How do you grip a protein surface where small hydrophobic patches and exposed backbone lie among charged side chains? A binder has to cover the greasy parts while offering a partner to each polar group it takes away from water. That is the problem posed by our target, a bacterial transcriptional regulator of the Crp/FNR family.

Here is the target sequence, which may be a single domain: MMLLGTMTAEQRVAAFLLNLSTRLKARGYSSAEFVLRMTREEIGSYLGLKLETVSRMFSKLQKAGVVDARSKDIRILDQAGLERV

And here is the nanobody we start from: EVQLLESGGGEVQPGGSLRLSCAASGFTLGSNIVSWYRQAPGKQREWVSVINSAGRTSYAESVKGRFTISRDNAKNTLYLQMSSLRAEDTAVYYCARRSPRSSGSSFSSWGQGTLVTVKP

Structure prediction before any mutation:
Amino acid sequence: MMLLGTMTAEQRVAAFLLNLSTRLKARGYSSAEFVLRMTREEIGSYLGLKLETVSRMFSKLQKAGVVDARSKDIRILDQAGLERV
Amino acid sequence: EVQLLESGGGEVQPGGSLRLSCAASGFTLGSNIVSWYRQAPGKQREWVSVINSAGRTSYAESVKGRFTISRDNAKNTLYLQMSSLRAEDTAVYYCARRSPRSSGSSFSSWGQGTLVTVKP
């Protein structure tokens, strides 16, 4: 994985979700189904992406059967697929 | 040769139900990511739902709670159970298979489509 800002928008969103999933698991919460505390715009500010780009990446992950996203409710449908983004 | 054949479309009243079928050949449905898309007159084709190889599903916001994607691996057939239909659901519905080598947003195979008309 390249660390010098060469991650694609899709990879940044996937990494964000994986990092959150891992932290929730470490605290004894579900790693596969959780509620985001951030809006798409806030996620964009955190990842260096425009709101529209973040929304498109969530949609792309959904169409790929990797994530189910409804508003702030996230369900990881394919963990290995999310890791391979 | 990969083929997808949609059926089950027709006319229905608002609030009604229909079940669409997609008979697949040339690949195993249960080992693939497969989806429903729809295209209303004069609009771009839009994603409706997906089922992945593990059988897990996701839906477009506009149809969640009303539509159910499923499959029968023995019949190699994909289904879309539609209920609480609205006029805005009027479209040609397509099933699609995600290409094994495509990016996450691309599908390599499409059916001919089946028309669903919800009377105003």

Numbering runs sequentially along each chain, with no antibody scheme. Every structure and effect you will meet is computed, and none has been confirmed by experiment.

At the outset, the binder's CDR2 lies along target Gly65, Asp68, Arg75 and Leu77. CDR1 and CDR3 meet at target Ala64, and framework Trp47 rests against target Gln62 and Lys63. We compare each variant with the parent, meaning the best design so far.

## Variant 1

We change Arg56 to Ser and Ser58 to Asn. In the parent, Arg56 lies against target Leu77 and hydrogen-bonds to its backbone, while Ser58 hydrogen-bonds to target Asp68.

This variant is predicted to bind much more weakly, so we keep the parent. It has no reliable modelled position, and we can only suspect that disturbing these CDR2 bonds is costly.

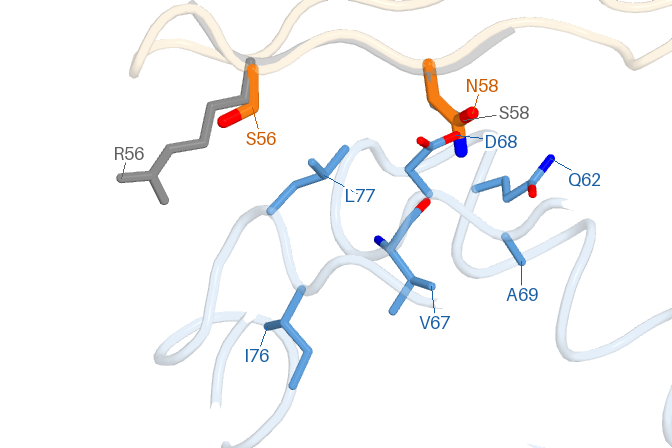
Arg56 to Ser and Ser58 to Asn, laid onto the parent's pose near target Asp68 and Leu77, with old side chains gray, new ones orange and target residues blue. Each close-up shows one of several predicted models, with close polar atoms joined by dashes; the text follows the consensus of the predictions, so the two can differ.

## Variant 2

Next come Ile33 to Tyr in CDR1 and Gly104 to Ile in CDR3. Ile33 touches target Ala64, and Gly104 has no lasting contact.

The pair is predicted to strengthen binding and gives us a new parent. Tyr33 covers target Ala64 and Gly65 and hydrogen-bonds to Asp78, while Ile104 settles against target Lys60, Leu61 and Ala64. Binder Arg98 gains a bond to the target's Ala64 backbone, as does the binder's Pro100 backbone to target Arg84. Both polar pairing and hydrophobic burial plausibly help.

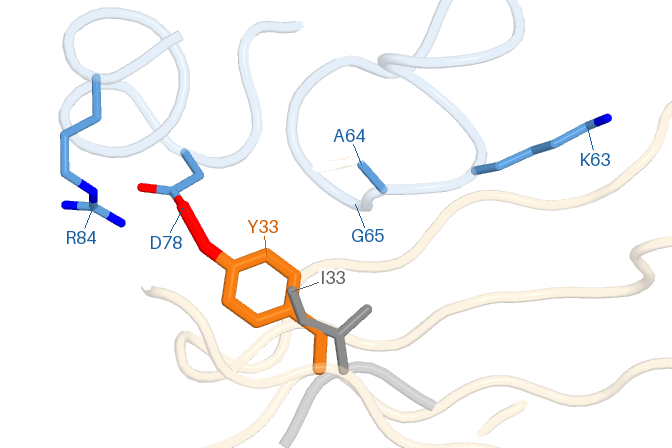
Ile33 to Tyr, with target Ala64, Gly65, Asp78 and Arg84.

## Variant 3

Now take Arg56 to Tyr and Ser58 to Thr, replacing the residues bonded to target Leu77 and Asp68.

Predicted binding is much weaker, and the parent stays. The new side chains touch those same partners but make neither hydrogen bond. Binder Thr57 also loses its backbone bond to target Arg75, though binder Ser105 gains one to target Lys60. Contact alone seems a poor substitute for CDR2's polar pairing.

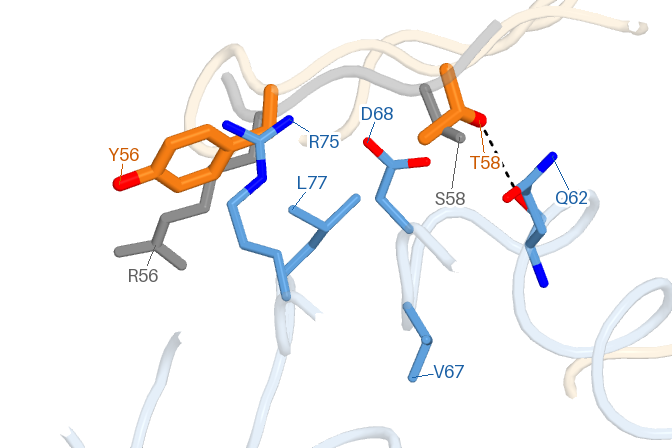
Arg56 to Tyr and Ser58 to Thr, with target Asp68, Arg75 and Leu77.

## Variant 4

Suppose we combine Arg56 to Gly with Ser58 to Thr, again opposite target Leu77 and Asp68.

The replacements are predicted to weaken binding greatly, and we drop them. The modelled complex is too uncertain to read, but glycine removes the whole side chain and may loosen the loop.

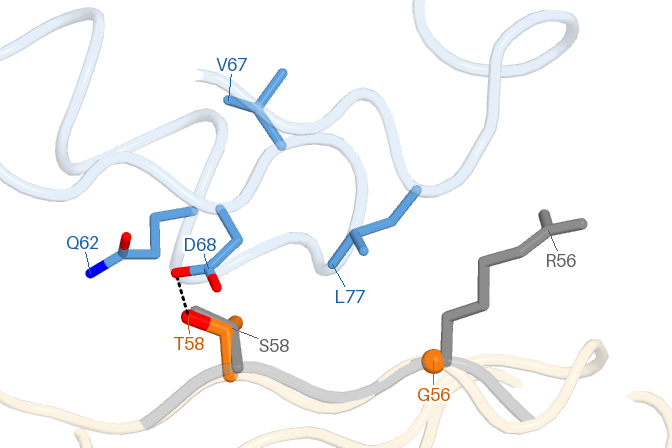
Arg56 to Gly and Ser58 to Thr, near target Asp68 and Leu77.

## Variant 5

What about rings facing target Leu77 and Asp68? Here we change Arg56 to Phe and Ser58 to His.

We set this variant aside, as it is predicted to bind far more weakly, with no dependable placement. Phenylalanine's side chain cannot donate a hydrogen bond, and histidine may be too large for serine's place.

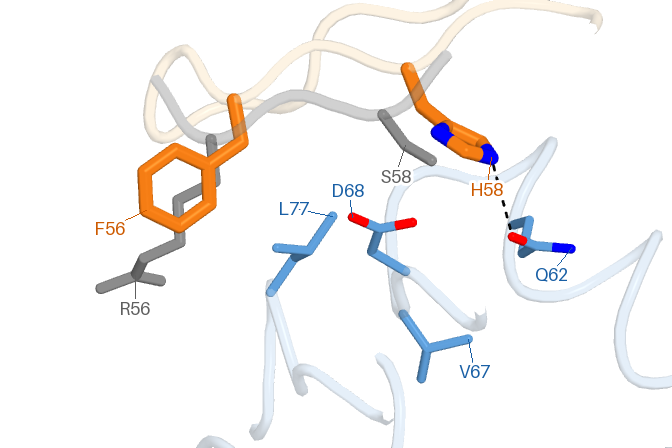
Arg56 to Phe and Ser58 to His, near target Asp68 and Leu77.

## Variant 6

We turn to Ser35 to Gln and Ile104 to Trp. Ser35 only grazes target Lys63, while Ile104 sits against target Lys60, Leu61 and Ala64.

Binding is predicted to weaken sharply, so neither is kept. Gln35 remains marginal. Trp104 extends to target Glu10 and Val85, but binder Arg98 no longer rests on target Ala64. Perhaps the large ring gains its reach by crowding a neighbor.

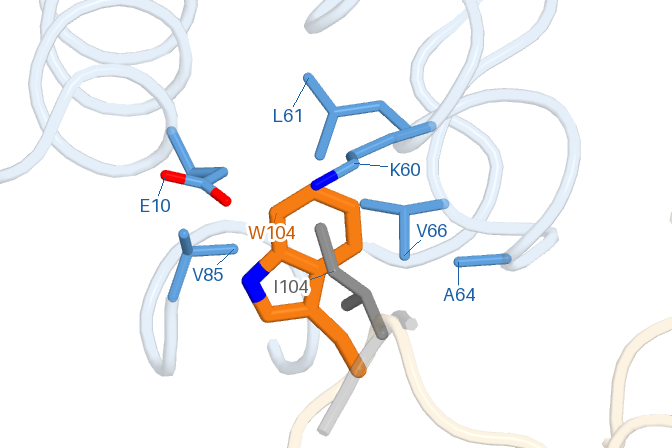
Ile104 to Trp, among target Glu10, Lys60, Leu61, Ala64 and Val85.

## Variant 7

Consider Ser58 to Leu with Arg101 to Asp. Ser58 bonds to target Asp68, and Arg101 sits near target Arg84, another positive charge.

This variant is predicted to bind much more weakly and is discarded. Asp101 finds no steady partner. Leu58 touches target Gln62, Asp68 and Leu77 without serine's hydrogen bond, and binder Thr57 loses its bond to target Arg75. Disruption along CDR2 probably outweighs any relief of repulsion.

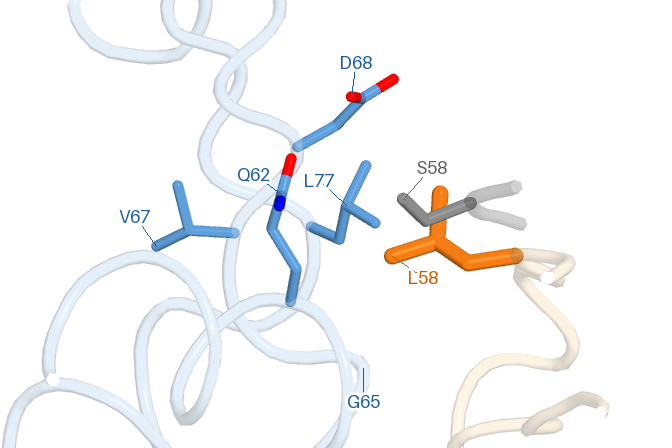
Ser58 to Leu, with target Gln62, Asp68 and Leu77.

## Variant 8

Within CDR3, we change Arg98 to Asn and Arg101 to Lys. Arg98 lies on target Ala64 and bonds to its backbone, while Arg101 neighbors target Arg84.

The prediction is far weaker binding, without a trustworthy pose, so the parent stands. Since lysine preserves the charge, we might suspect asparagine's shorter reach, but the pair cannot settle that.

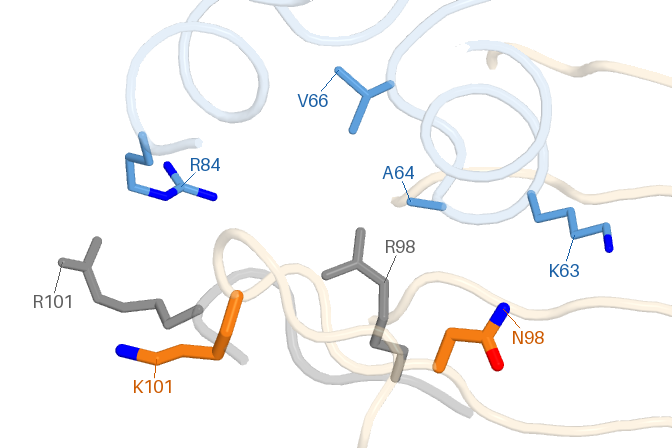
Arg98 to Asn and Arg101 to Lys, with target Ala64 and Arg84.

## Variant 9

Back in CDR2, we try Asn52 to Gln and Thr57 to Arg. Asn52 bonds to the backbone of target Gly65 and Leu77, and Thr57 uses its own backbone to bond to target Arg75.

These are predicted to weaken binding severely, and we leave them behind. No clear binding geometry emerges. Glutamine's extra carbon could misplace the amide, or target Arg75 could repel the new arginine.

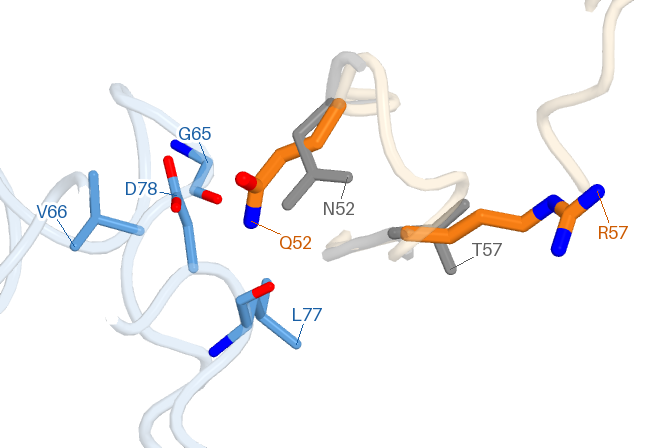
Asn52 to Gln and Thr57 to Arg, laid onto the parent's pose near target Gly65 and Leu77.

## Variant 10

Now we pair Thr57 to Tyr with Phe107 to Ile. Thr57 makes that backbone bond to target Arg75, and Phe107 just brushes target Lys63.

The variant is predicted to bind more tightly and becomes the parent. Tyr57 keeps the backbone bond, Ile107 has no persistent contact, and binder Tyr33 slips off target Ala64. These contacts do not explain the gain.

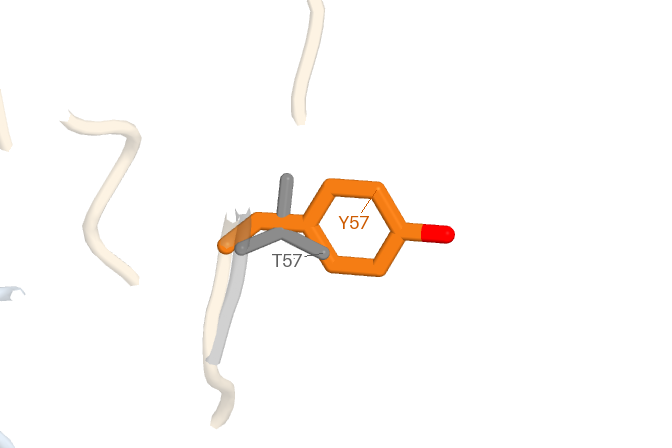
Thr57 to Tyr, with no target residue near enough to draw.

## Variant 11

Our replacements here are Ile104 to Phe and Ser105 to Ala. Ile104 touches target Lys60, Leu61 and Ala64, and in this parent Ser105 hydrogen-bonds to target Glu10.

Predicted binding is weaker, so we keep neither. Phe104 picks up target Glu10 and Val85 but leaves Ala64, which binder Ala105 now touches. The cost may lie in the shifted packing, the missing hydroxyl, or both.

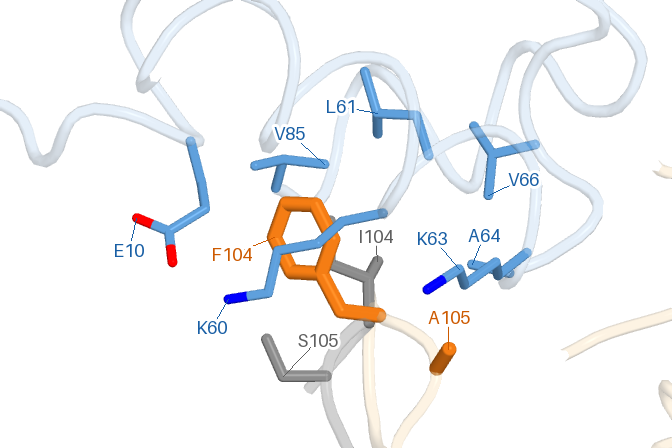
Ile104 to Phe and Ser105 to Ala, with target Glu10, Leu61, Ala64 and Val85.

## Variant 12

Take Asn52 to Val and Arg98 to Lys. Both original side chains bond to target backbone, the asparagine at Gly65 and Leu77, the arginine at Ala64.

This pair is predicted to weaken binding greatly and goes no further. Val52 touches target Gly65 and Lys98 touches target Ala64, but those bonds are gone. A new backbone bond from binder Gly55 to target Arg75 apparently cannot compensate. Notice that lysine preserves arginine's charge without reproducing its bonding.

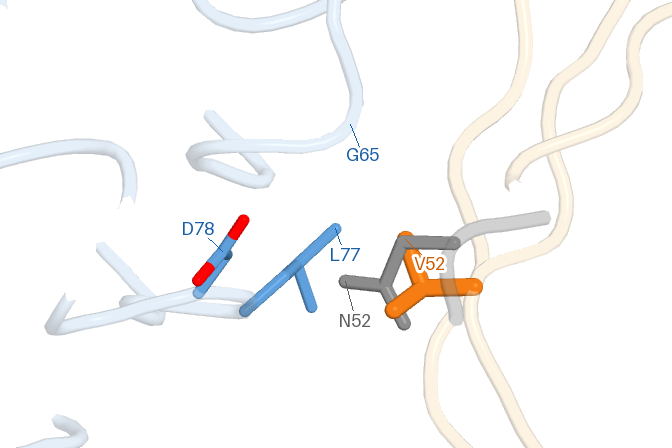
Asn52 to Val, with target Gly65, Leu77 and Asp78.

## Variant 13

We next change Arg56 to Phe and Arg98 to Phe. These arginines bond to the target backbone at Leu77 and Ala64, respectively.

The result is predicted to bind far more weakly, leaving the parent in place. It cannot be positioned with confidence, possibly because neither ring can donate a hydrogen bond to a backbone carbonyl.

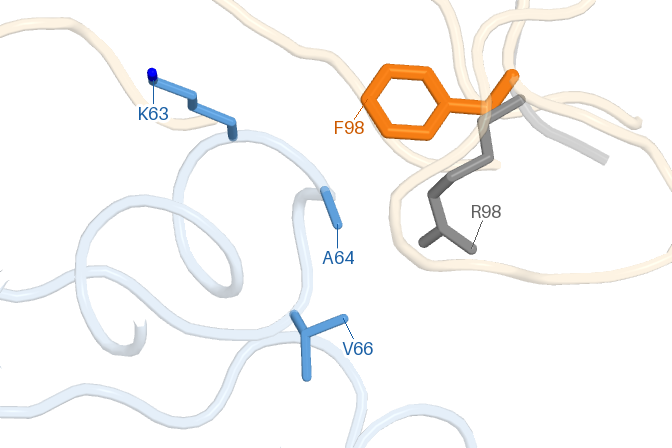
Arg98 to Phe, with target Lys63, Ala64 and Val66.

## Variant 14

At the same contacts with target Leu77 and Ala64, we try Arg56 to Trp and Arg98 to Val.

Again the predicted weakening is large, the pose is unresolved, and we keep the parent. Valine is short and nonpolar, and tryptophan's rigid ring probably cannot place its donor as arginine does.

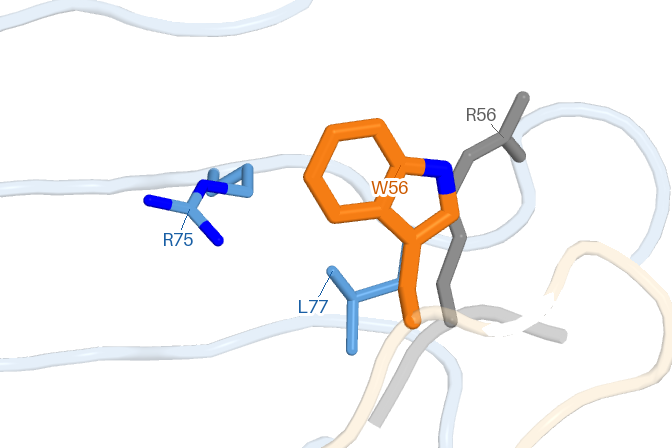
Arg56 to Trp, with target Arg75 and Leu77.

## Variant 15

Now come Ser58 to His and Ile104 to His. Ser58 touches target Gln62 and bonds to Asp68, while Ile104 covers the patch around target Leu61.

Together they are predicted to weaken binding sharply, and both are dropped. Without a credible complex, we can only infer crowding at 58 or too much polarity at 104.

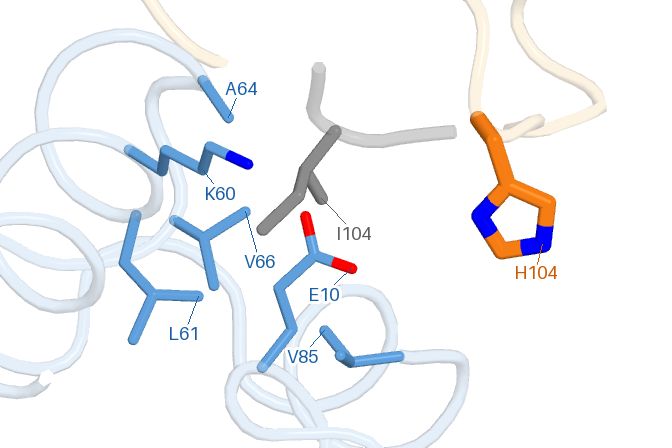
Ile104 to His, laid onto the parent's pose near target Lys60, Leu61 and Ala64.

## Variant 16

Let us try Arg56 to Ser with Ser58 to Thr, where the parent bonds to target Leu77 and Asp68.

This variant is predicted to bind more weakly and is not retained. Ser56 touches target Leu77 without bonding, and binder Tyr57 loses its backbone bond to target Arg75. This time Thr58 does bond to target Asp68, which may be why the loss is milder than in variants 3 and 4, although the parent also differs.

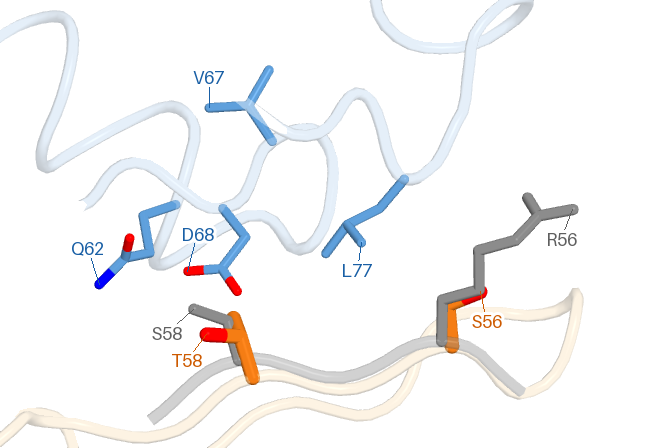
Arg56 to Ser and Ser58 to Thr, with target Gln62, Asp68 and Leu77.

## Variant 17

Here we combine Ser58 to His with Ser105 to Gly. The serines hydrogen-bond to target Asp68 and Glu10, respectively.

Much weaker binding is predicted, so the parent remains. The variant's placement is uncertain, but removing hydroxyls that pair with carboxylates is a plausible cause.

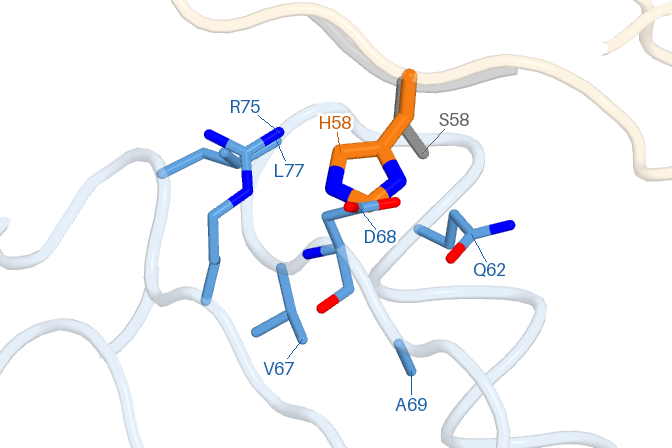
Ser58 to His, laid onto the parent's pose near target Gln62, Asp68 and Leu77.

## Variant 18

Consider Ser53 to Thr in CDR2 and Ser108 to Asp in CDR3. Neither serine has a consistent target contact.

The pair is predicted to strengthen binding, and we carry it forward. Neither new residue engages the target steadily, yet binder Tyr33 gains a hydrogen bond to target Arg84. An indirect effect on loop shape or charge is possible, though the contacts do not establish one.

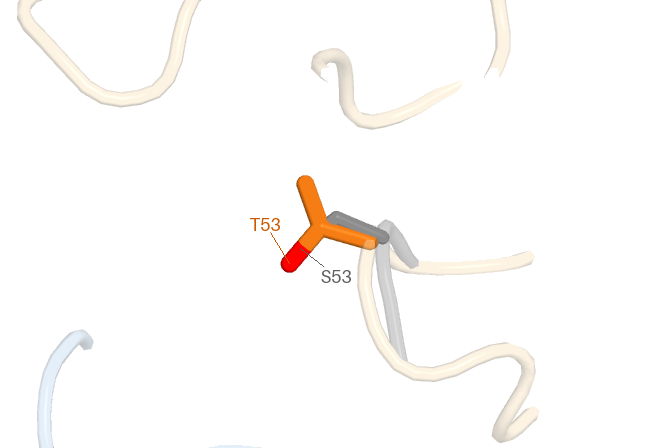
Ser53 to Thr, with no target residue close enough to show.

## Variant 19

We change Tyr33 to Gln and Ile104 to Glu. Tyr33 touches target Gly65 and bonds to Asp78 and Arg84, while Ile104 now lies against target Glu10, Leu61, Ala64 and Val85.

The variant is predicted to bind far more weakly, and we keep the parent. Gln33 bonds to the backbone of target Ala64 instead, and Glu104 makes no stable contact. Glutamine probably lacks tyrosine's reach, and a carboxylate seems ill suited to a greasy patch beside target Glu10.

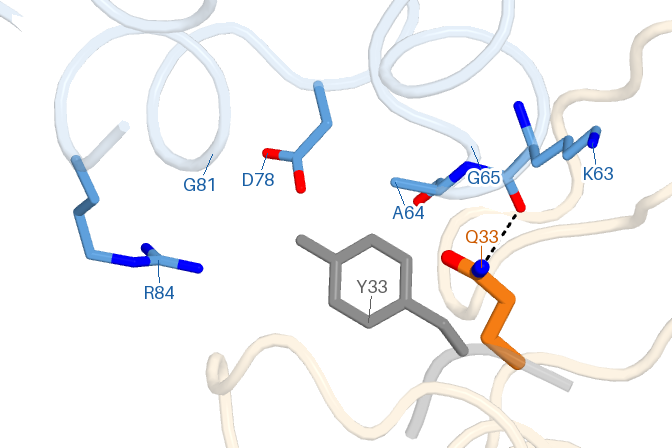
Tyr33 to Gln, with target Ala64, Gly65, Asp78 and Arg84.

## What this target wants

The best design overall is variant 18, predicted to bind far more tightly than the start, with a confidently modelled interface. It carries Ile33 to Tyr, Ser53 to Thr, Thr57 to Tyr, Gly104 to Ile, Phe107 to Ile and Ser108 to Asp.

Here is its sequence: EVQLLESGGGEVQPGGSLRLSCAASGFTLGSNYVSWYRQAPGKQREWVSVINTAGRYSYAESVKGRFTISRDNAKNTLYLQMSSLRAEDTAVYYCARRSPRSSISSIDSWGQGTLVTVKP

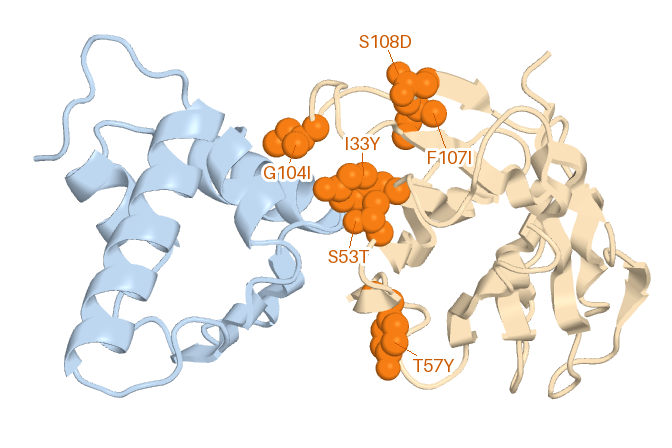
The whole final complex, with the target pale blue, the binder pale orange and side chains that differ from the start as orange spheres.

Replacements always come in pairs here, so preferences at single positions are inferences. The predictions favor hydrogen-bond donors that reach the target's exposed backbone: binder Asn52 for target Gly65 and Leu77, binder Arg56 for target Leu77, and binder Arg98 for target Ala64. They also favor a small hydroxyl, Ser58, opposite target Asp68. Binder position 57 bonds through its backbone and accommodates tyrosine.

Around that core, the predictions favor Tyr33, reaching target Asp78 and Arg84, and a medium-sized hydrophobic residue, Ile104, against target Leu61, Ala64 and Val85. Binder Trp47 and Val50 add packing but are never varied.

What should you avoid? The predictions disfavor variants with bulk at binder position 58, rings or negative charge at 104, or a lost donor at 52, 56 or 98, even when the replacement still touches the target.